Nanobody mutations at the surface of a bacterial DUF3109 family protein

The surface covered by the nanobody lies on two stretches of the target, a bacterial protein of the DUF3109 family. One is a helix and the loop that follows it, where hydrophobic side chains sit beside an aspartate. The other, near the C-terminus, consists of helical segments joined at a glycine and carries both acidic and basic residues. All structures and outcomes described here come from computation, and no affinity is measured.

Target sequence: MKKFIIDDRIFTVKFSCDVNKCKGACCTLKGAGGAPLLEEEVKIVKRNIEKAKKYLTDEHISALNEYGFYEKSNTDYTLNSVNDKECVFAYYENGIANCSFQKAFLEGESDFIKPVSCHLFPVRIHGLKRNIMKYESIYECEDALDKGIMENTTIFEFAKEALIREYGSKLYIELKNKYLNNY

Starting nanobody: QVQLVETGGGLVQAGGSLRLSCAASGNLGFILETGWYRQAPGKQRELVAAINAYGSAEYADSVQGRFTISRDNAKNAVYLQMNSLTPEDTAVYFCNAQDLTRGPSLTSNDYWGQGTQVTVSS

Folding the sequences together gives this model.
């Protein structure tokens, strides 16, 4: 079993995102750069980039052509941002940031859902062994906290599909039994 | 609309083998993970084996090395080869698939078959 150092808030904080209410916080993440990108995902993004471009503005397409879609620092990859805020792959619809990869997936044009870090959000994976699991709390997600309370849904439960995507059901069930049942 | 159908269960002597098959009737979305769970009388349903969209397999500790999961994407089918069976493997085996639907929003569905009985006699 992969051992994690886990932020207790993942099992205790209520969280449930509604794309119509969250304003696309996963596509406008704060910090020194964009969302984390796995090294193995670089090739996957390259294979799907033209499908994403269908939904991007000329500004974002120009940014992709000039700067590419990621920066590398040592072993860390991060997606590029536009305007020091939105992900280069974000587009806006009715004032809400959306992921162009997810749009292509939903339209049946791609089997690539979105970068796994964006799917996992608000769960973040840290450490050289990717064994530290933390809650990334951002102000822009306050509506998700209220919805999580109403639905009685923890961050862990909200991230179920992304955790199964990345780690499988065996690990998800083991973490549920070990940590959720202890609270 | 979508229905998972298991075949291949039955009665077998200890030490024997069985091969379970699961096929979907209808159209599944993008399959995140598919696999097999089992439930013995008086026990909770437990994961036996699962395989993800990329072909990576995982197994319960109790079946590791004896069972093998495989997937045929062309036939939209998943298989469980069960070798070296013991009476402790006696259970109803359920096929499971978790998908992500394509459409106006990203939605997951969790589909279950009706189960197939596996009985391992001494």
């Amino acid at each position: 079993m992969k051992k994690f150092i886990i932020d207790d808030r993942i099992f205790t904080v209520k969280f449930s995102c509604d794309v119509n209410k969250c304003k696309g916080a996963c596509c406008t993440l704060k910090g020194a750069g964009g969302a984390p990108l796995l090294e193995e995902e670089v090739k996957i993004v390259k294979r799907n980039i033209e499908k994403a471009k269908k939904y991007l503005t000329d500004e974002h397409i120009s940014a992709l052509n000039e700067y590419g879609f990621y920066e590398k620092s040592n072993t860390d990859y991060t997606l590029n941002s536009v305007n020091d805020k939105e992900c280069v792959f974000a587009y806006y619809e009715n004032g809400i940031a959306n992921c162009s990869f997810q749009k292509a997936f939903l339209e049946g044009e791609s089997d690539f859902i979105k970068p796994v870090s964006c799917h996992l959000f608000p769960v973040r994976i840290h450490g050289l062994k990717r064994n530290i699991m933390k809650y990334e709390s951002i102000y822009e997600c306050e509506d998700a906290l209220d919805k999580g309370i109403m639905e009685n849904t923890t961050i862990f439960e909200f991230a179920k599909e992304a955790l199964i995507r990345e780690y499988g059901s065996k690990l998800y069930i083991e973490l549920k039994n070990k940590y959720l049942n202890n609270y | 609309q979508v229905q998972l159908v298991e075949t291949g269960g039955g009665l077998v002597q200890a030490g024997g083998s069985l091969r379970l098959s699961c096929a979907a009737s209808g159209n599944l979305g993008f399959i995140l993970e598919t696999g097999w769970y089992r439930q013995a009388p008086g026990k909770q349903r437990e994961l036996v084996a699962a395989i993800n969209a990329y072909g990576s397999a995982e197994y319960a500790d109790s079946v590791q090395g004896r069972f093998t999961i495989s997937r045929d994407n062309a036939k939209n089918a998943v298989y469980l080869q069960m070798n070296s069976l013991t009476p402790e493997d006696t259970a109803v085996y359920f096929c499971n698939a978790q998908d992500l639907t394509r459409g106006p929003s990203l939605t997951s569905n969790d589909y279950w078959g009706q189960g197939t009985q596996v009985t391992v006699s001494s």

Numbering is sequential along each chain and follows no antibody scheme. Mutations are always in the binder, and each design is built on and compared with the incumbent, the best design up to that point.

In the starting model, binder F30 and L32 of CDR1 lie against target F105, D111, I113, E161 and R165. CDR2 and nearby framework residues cover target G168 to K170. CDR3 spans both stretches, with binder L100, R102 and L106 around target F105 and binder S108 at target E161.

The first design carries E33D in CDR1 and is a much poorer predicted binder. Binder E33 rests against target I164 and S169 and hydrogen bonds to both the side chain and the backbone of S169. With aspartate, no reliable pose is obtained. The charge is conserved but the side chain is one methylene shorter, which suggests that the carboxylate needs the full reach of glutamate.

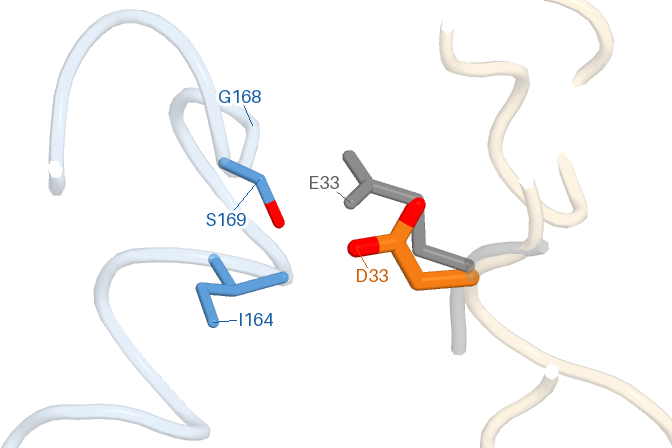
E33D laid onto the incumbent's pose near target I164, G168 and S169, with the old side chain in gray, the new one in orange and target residues in blue. Dashes in these pictures mark polar contacts in a single prediction; the text goes by what most predictions agree on, which may be fewer bonds.

With E58N in CDR2, the modelled interface improves greatly. Binder E58 lies against target G168 and K170 and hydrogen bonds to the backbone of S169 and K170. N58 keeps only the interactions with K170, while binder R102 gains a contact with target G108. These changes do not account for so large a gain. One possibility is that a neutral amide, which can both donate and accept hydrogen bonds, suits this exposed backbone better than a carboxylate that is costly to desolvate. The design becomes the incumbent.

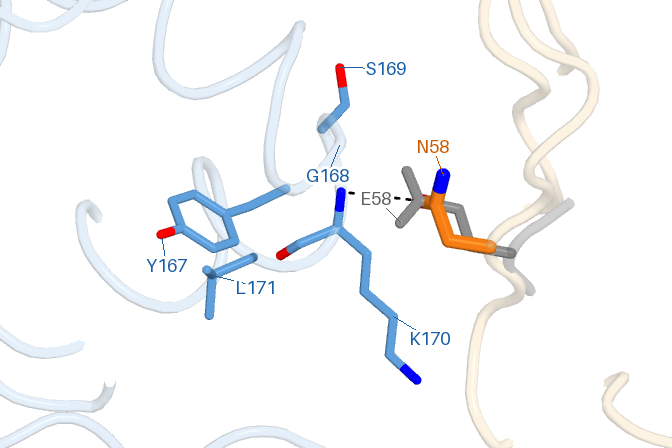
E58N beside target residues Y167 to L171.

Combining L32P and E33V in CDR1 with G103R in CDR3 gives a design that ranks far lower and has no dependable pose. Before mutation, binder L32 contacts target E161 and R165, E33 bonds to target S169, and G103 forms a backbone hydrogen bond with target L106. Proline constrains the loop, valine cannot make the side-chain bonds of glutamate, and arginine adds bulk and charge where there was no side chain. Any of these could be responsible, and the E58N design remains the incumbent.

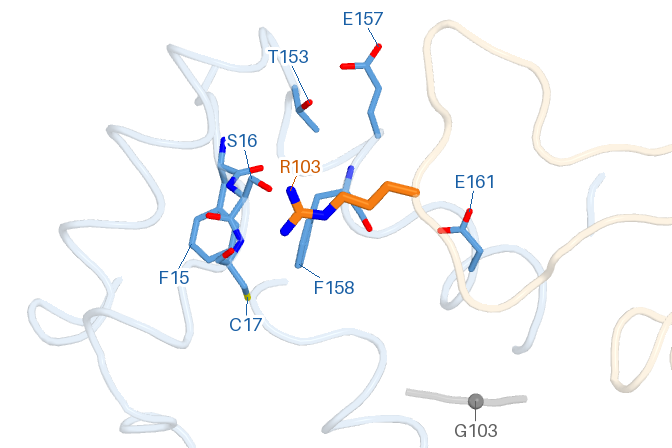
G103R laid onto the incumbent's pose, with target F15, S16, C17, T153, E157, F158 and E161 drawn.

The next design pairs F30M in CDR1 with Q98I in CDR3, and predicted affinity increases. Binder M30 retains the contacts of phenylalanine with target F105, D111 and I113 and also reaches R165, so the flexible side chain may be better able to bridge the two stretches. Position 98 stays peripheral, with glutamine grazing target K160, E161 and I164, and isoleucine grazing I164 and S169. Elsewhere, binder Y54 picks up target E40 and E41, while binder E33 loses target I164 and framework residues Y37 and L47 lose target I173 and S169, respectively. The gain cannot be assigned to either mutation alone, and both are carried forward.

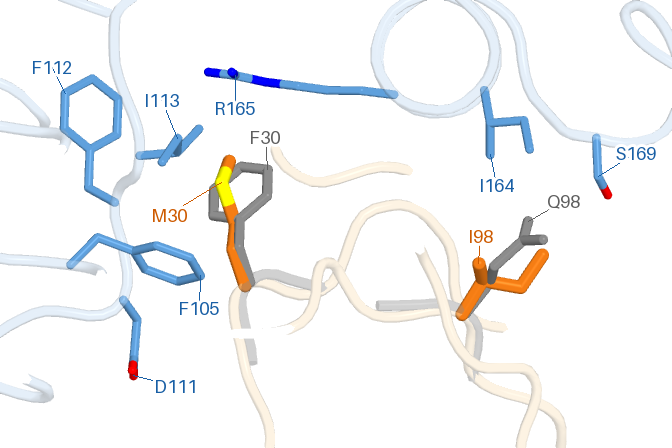
F30M and Q98I, with the old binder laid onto the new pose, among target F105, D111, I113, I164, R165 and S169.

N52S in CDR2 leaves predicted binding essentially unchanged. Binder N52 hydrogen bonds to the backbone of target R165 and E166, whereas the shorter serine makes no persistent contact. Binder Y54 also loses target E40 and I44, but binder N58 and Y59 gain interactions with target K170, which may compensate. The incumbent keeps N52.

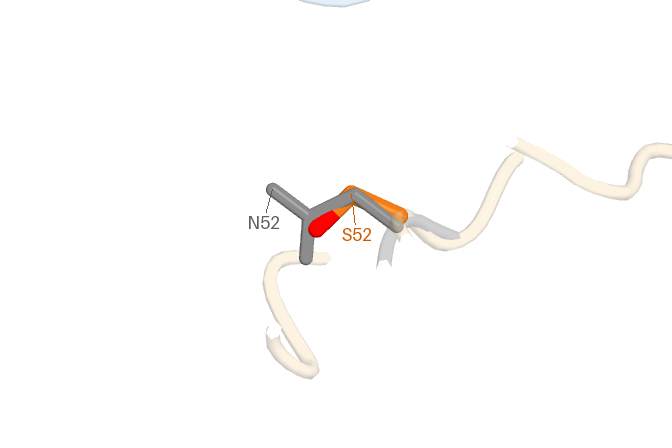
N52S, with the old binder laid onto the new pose and no target residue close enough to be drawn.

When L100K and S108L are introduced together in CDR3, the modelled interface deteriorates sharply, and no credible pose remains. Binder L100 sits against target F105, I113, H119 and E161, a partly hydrophobic site where a lysine charge may be hard to bury. Binder S108 hydrogen bonds to target E161 through both its backbone and its side chain, and leucine replaces the hydroxyl with nonpolar bulk. The two effects are not separated here, and neither mutation is kept.

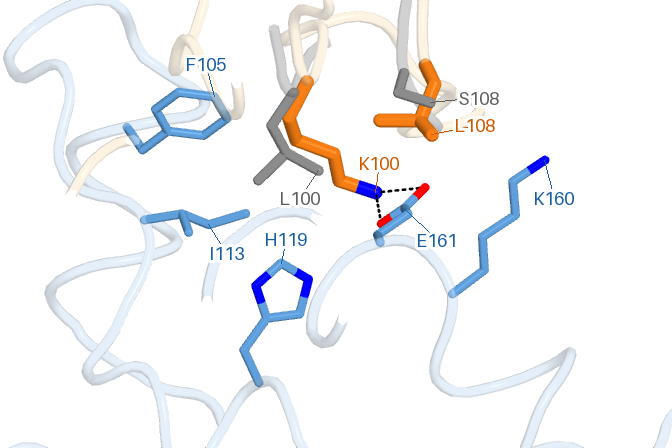
L100K and S108L near target F105, I113, H119, K160 and E161.

S108V on its own also yields a much poorer predicted binder. Valine preserves the backbone hydrogen bond to target E161 and lies against E161 and I164, but the side-chain hydrogen bond disappears. Binder L100 gains target R165, while binder L32 loses target E161 and binder E33 loses both target G168 and its bond to the S169 backbone. The added nonpolar contact apparently cannot replace the hydroxyl, and the branched side chain may also displace CDR1. Serine stays.

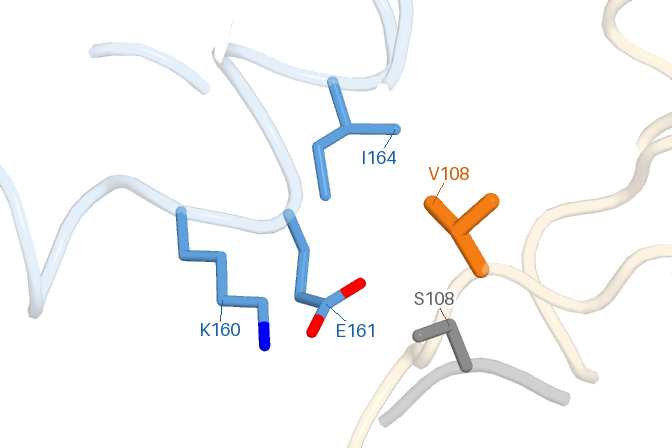
S108V beside target K160, E161 and I164.

Predicted binding is strongly reduced by G103E together with S108N, both in CDR3. Binder G103 only brushes target L106 in the incumbent, whereas S108 is bonded to target E161. Neither new residue holds a stable contact, and the binder shifts on the target. Binder M30 loses target I113 and R165 and binder E33 loses G168, while binder L32 moves onto target I164 and the framework onto I173. A polar side chain at 108 may therefore not be enough, although the glutamate at 103 could also drive the shift. The incumbent is retained.

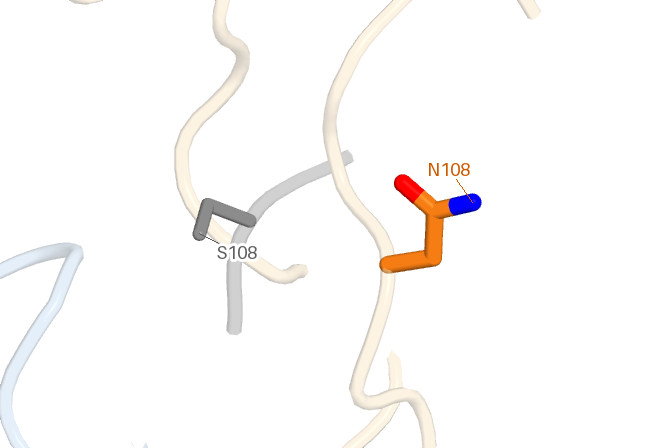
S108N, with the old binder laid onto the new pose and no target residue near enough to be drawn.

A design with N52S and Y54L in CDR2 and T101P in CDR3 ranks higher. Binder Y54 lies against target E40, E41 and I44 and hydrogen bonds to E41 and R165. Leucine instead settles on target V116 and E166 and forms a backbone-to-backbone hydrogen bond with R165. Binder S52 now bonds to the backbone of target R165 and E166, as asparagine did. Binder A53 adds a backbone bond to target R165, S56 contacts target Y167, and N58 bonds to the Y167 backbone. Position 101 only skims target F105, before and after. Binder L100 loses target H119, and binder R102 loses its salt bridge to target D111.

Because N52S alone is neutral, the gain appears to require at least one of the other mutations. A plausible reading is that the smaller side chains at 52 and 54 let CDR2 lie closer along the end of the target helix, though a contribution from proline cannot be excluded. All three mutations enter the incumbent.

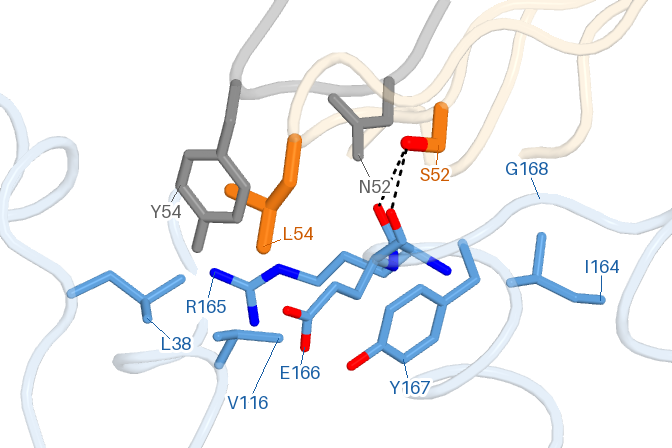
Y54L and N52S beside target L38, V116 and I164 to G168.

With L32T in CDR1 and N58D in CDR2, predicted affinity decreases steeply, and the binder cannot be placed with confidence. Threonine offers less nonpolar surface than binder L32 presents to target E161 and R165. Binder N58 contacts target K170 and bonds to the Y167 backbone, and aspartate would remove its hydrogen-bond donor. This fits the earlier preference for asparagine over glutamate, but L32T may contribute as much. Both mutations are dropped.

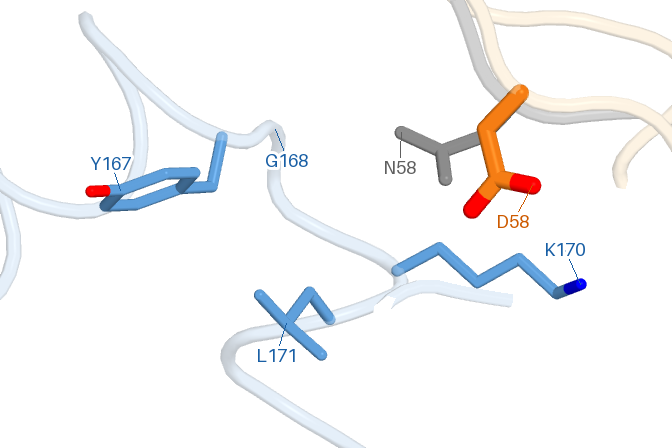
N58D laid onto the incumbent's pose near target Y167, G168, K170 and L171.

S56D in CDR2 combined with T107D in CDR3 makes a poorer predicted binder. Aspartate at 56 lies against target Y167 just as serine does. Binder T107 has only marginal contact with target E161, but D107 puts a negative charge close to that carboxylate. Repulsion is the likelier explanation, although neither mutation is tested alone. The incumbent stands.

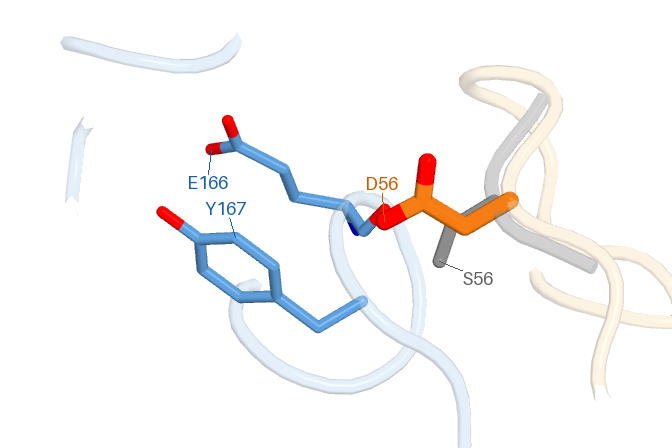
S56D beside target E166 and Y167.

The design bearing M30F in CDR1 with I98S and L100N in CDR3 ranks far lower and yields no trustworthy pose. Binder M30 spans target F105, D111, I113 and R165, I98 lightly touches target I164 and S169, and L100 contacts target I113 and E161. Phenylalanine at 30 is compatible with a modelled complex in earlier designs, so the loss of hydrophobic side chains in CDR3, particularly at 100, is the more probable cause. None of the mutations is adopted.

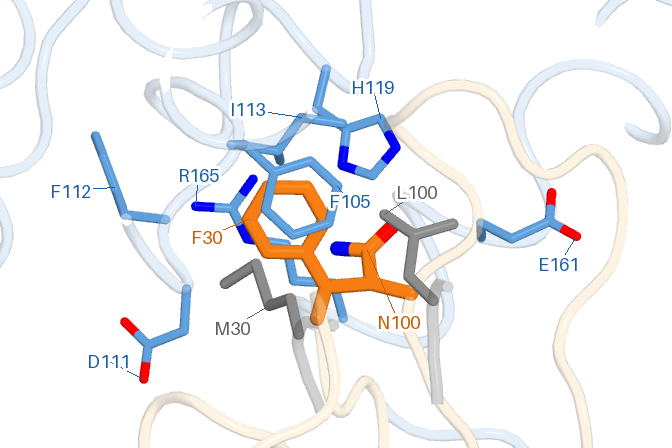
M30F and L100N laid onto the incumbent's pose, near target F105, D111, I113, H119, E161 and R165.

After Y59N in CDR2, the design ranks about level with the incumbent. Binder Y59 hydrogen bonds to target K170 through its backbone, whereas N59 is only just in contact with that lysine. Neither the aromatic ring nor this bond appears to be essential. With no gain, Y59 is kept.

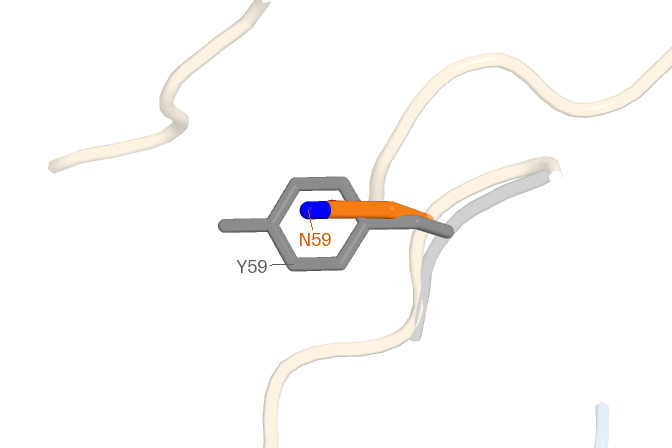
Y59N, with no target residue close enough to be drawn.

Predicted binding is reduced by S52G in CDR2. Glycine loses the hydrogen bonds of binder S52 to the backbone of target R165 and E166. Binder A53 also loses its bond to target R165, L54 leaves target V116, and E33 no longer rests on target S169. Since the earlier N52S design lacks contacts at 52 without penalty, their value probably depends on the closer CDR2 arrangement, which a flexible glycine may loosen. S52 remains.

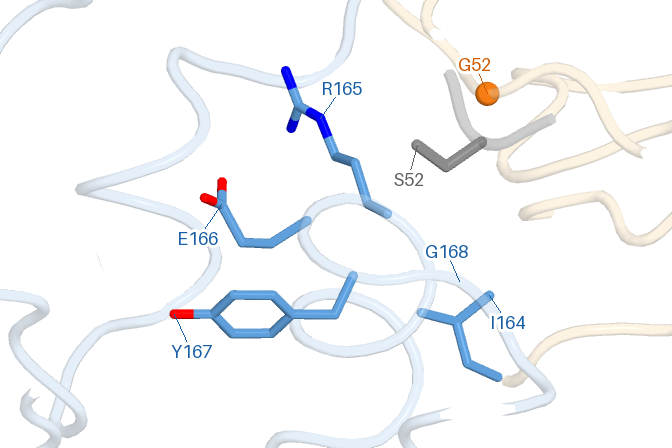
S52G beside target residues I164 to G168.

S108H in CDR3 causes a severe deterioration of the modelled interface. In place of the close, hydrogen-bonded fit of binder S108 against target E161, no reliable pose is found. Histidine can form hydrogen bonds, but its ring is probably too large. Taken with the valine, leucine and asparagine designs, this suggests that the site needs both small size and a polar group. The incumbent is unchanged.

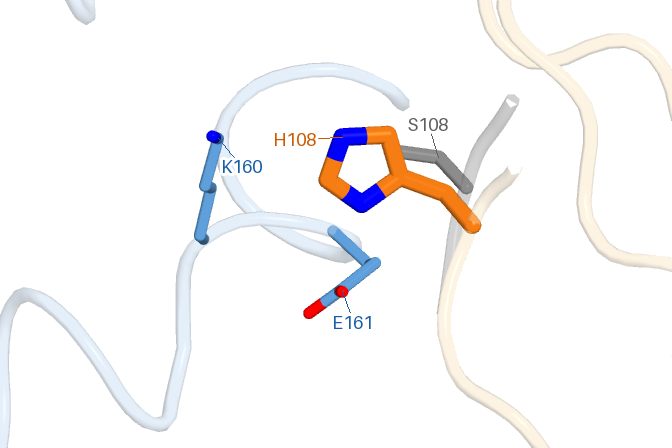
S108H beside target K160 and E161.

The best design overall carries F30M, N52S, Y54L, E58N, Q98I and T101P. It is a far better predicted binder than the starting nanobody, and its interface is modelled with confidence.

Final sequence: QVQLVETGGGLVQAGGSLRLSCAASGNLGMILETGWYRQAPGKQRELVAAISALGSANYADSVQGRFTISRDNAKNAVYLQMNSLTPEDTAVYFCNAIDLPRGPSLTSNDYWGQGTQVTVSS

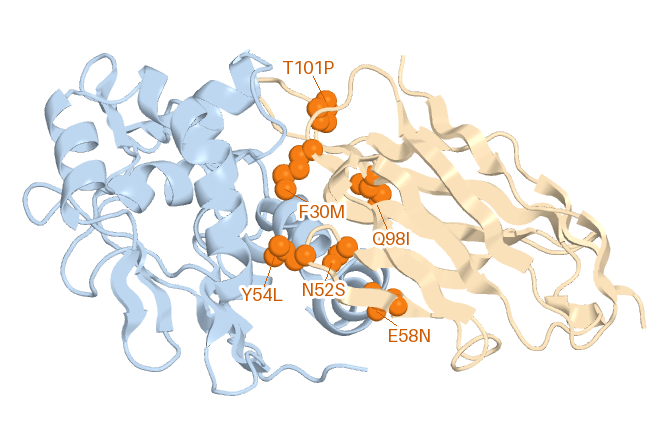
The final complex, with the target in pale blue, the binder in pale orange and the side chains that differ from the start as orange spheres.

On this target, the predictions favor short or long polar side chains matched closely to their partners: serine at binder 108 for target E161, glutamate at 33 for target S169, and neutral asparagine at 58 for target Y167 and K170. They also favor a compact CDR2 along the backbone of target R165 and E166, with serine at 52 accompanied by leucine at 54 against target V116. Hydrophobic residues at binder 30, 32 and 100 cover target F105 and I113 and the stems of E161 and R165, while binder R102 bonds to the backbone of target F105 and S110. Support for these last positions comes from modelled contacts and combined mutations only. Binder 59 tolerates asparagine.

The predictions argue against shortening the side chain at binder 33, enlarging the one at 108, and placing glutamate at 58 or glycine at 52. Less directly, they disfavor polar or charged residues at 100, replacement of L32 or G103, and added negative charge near target E161.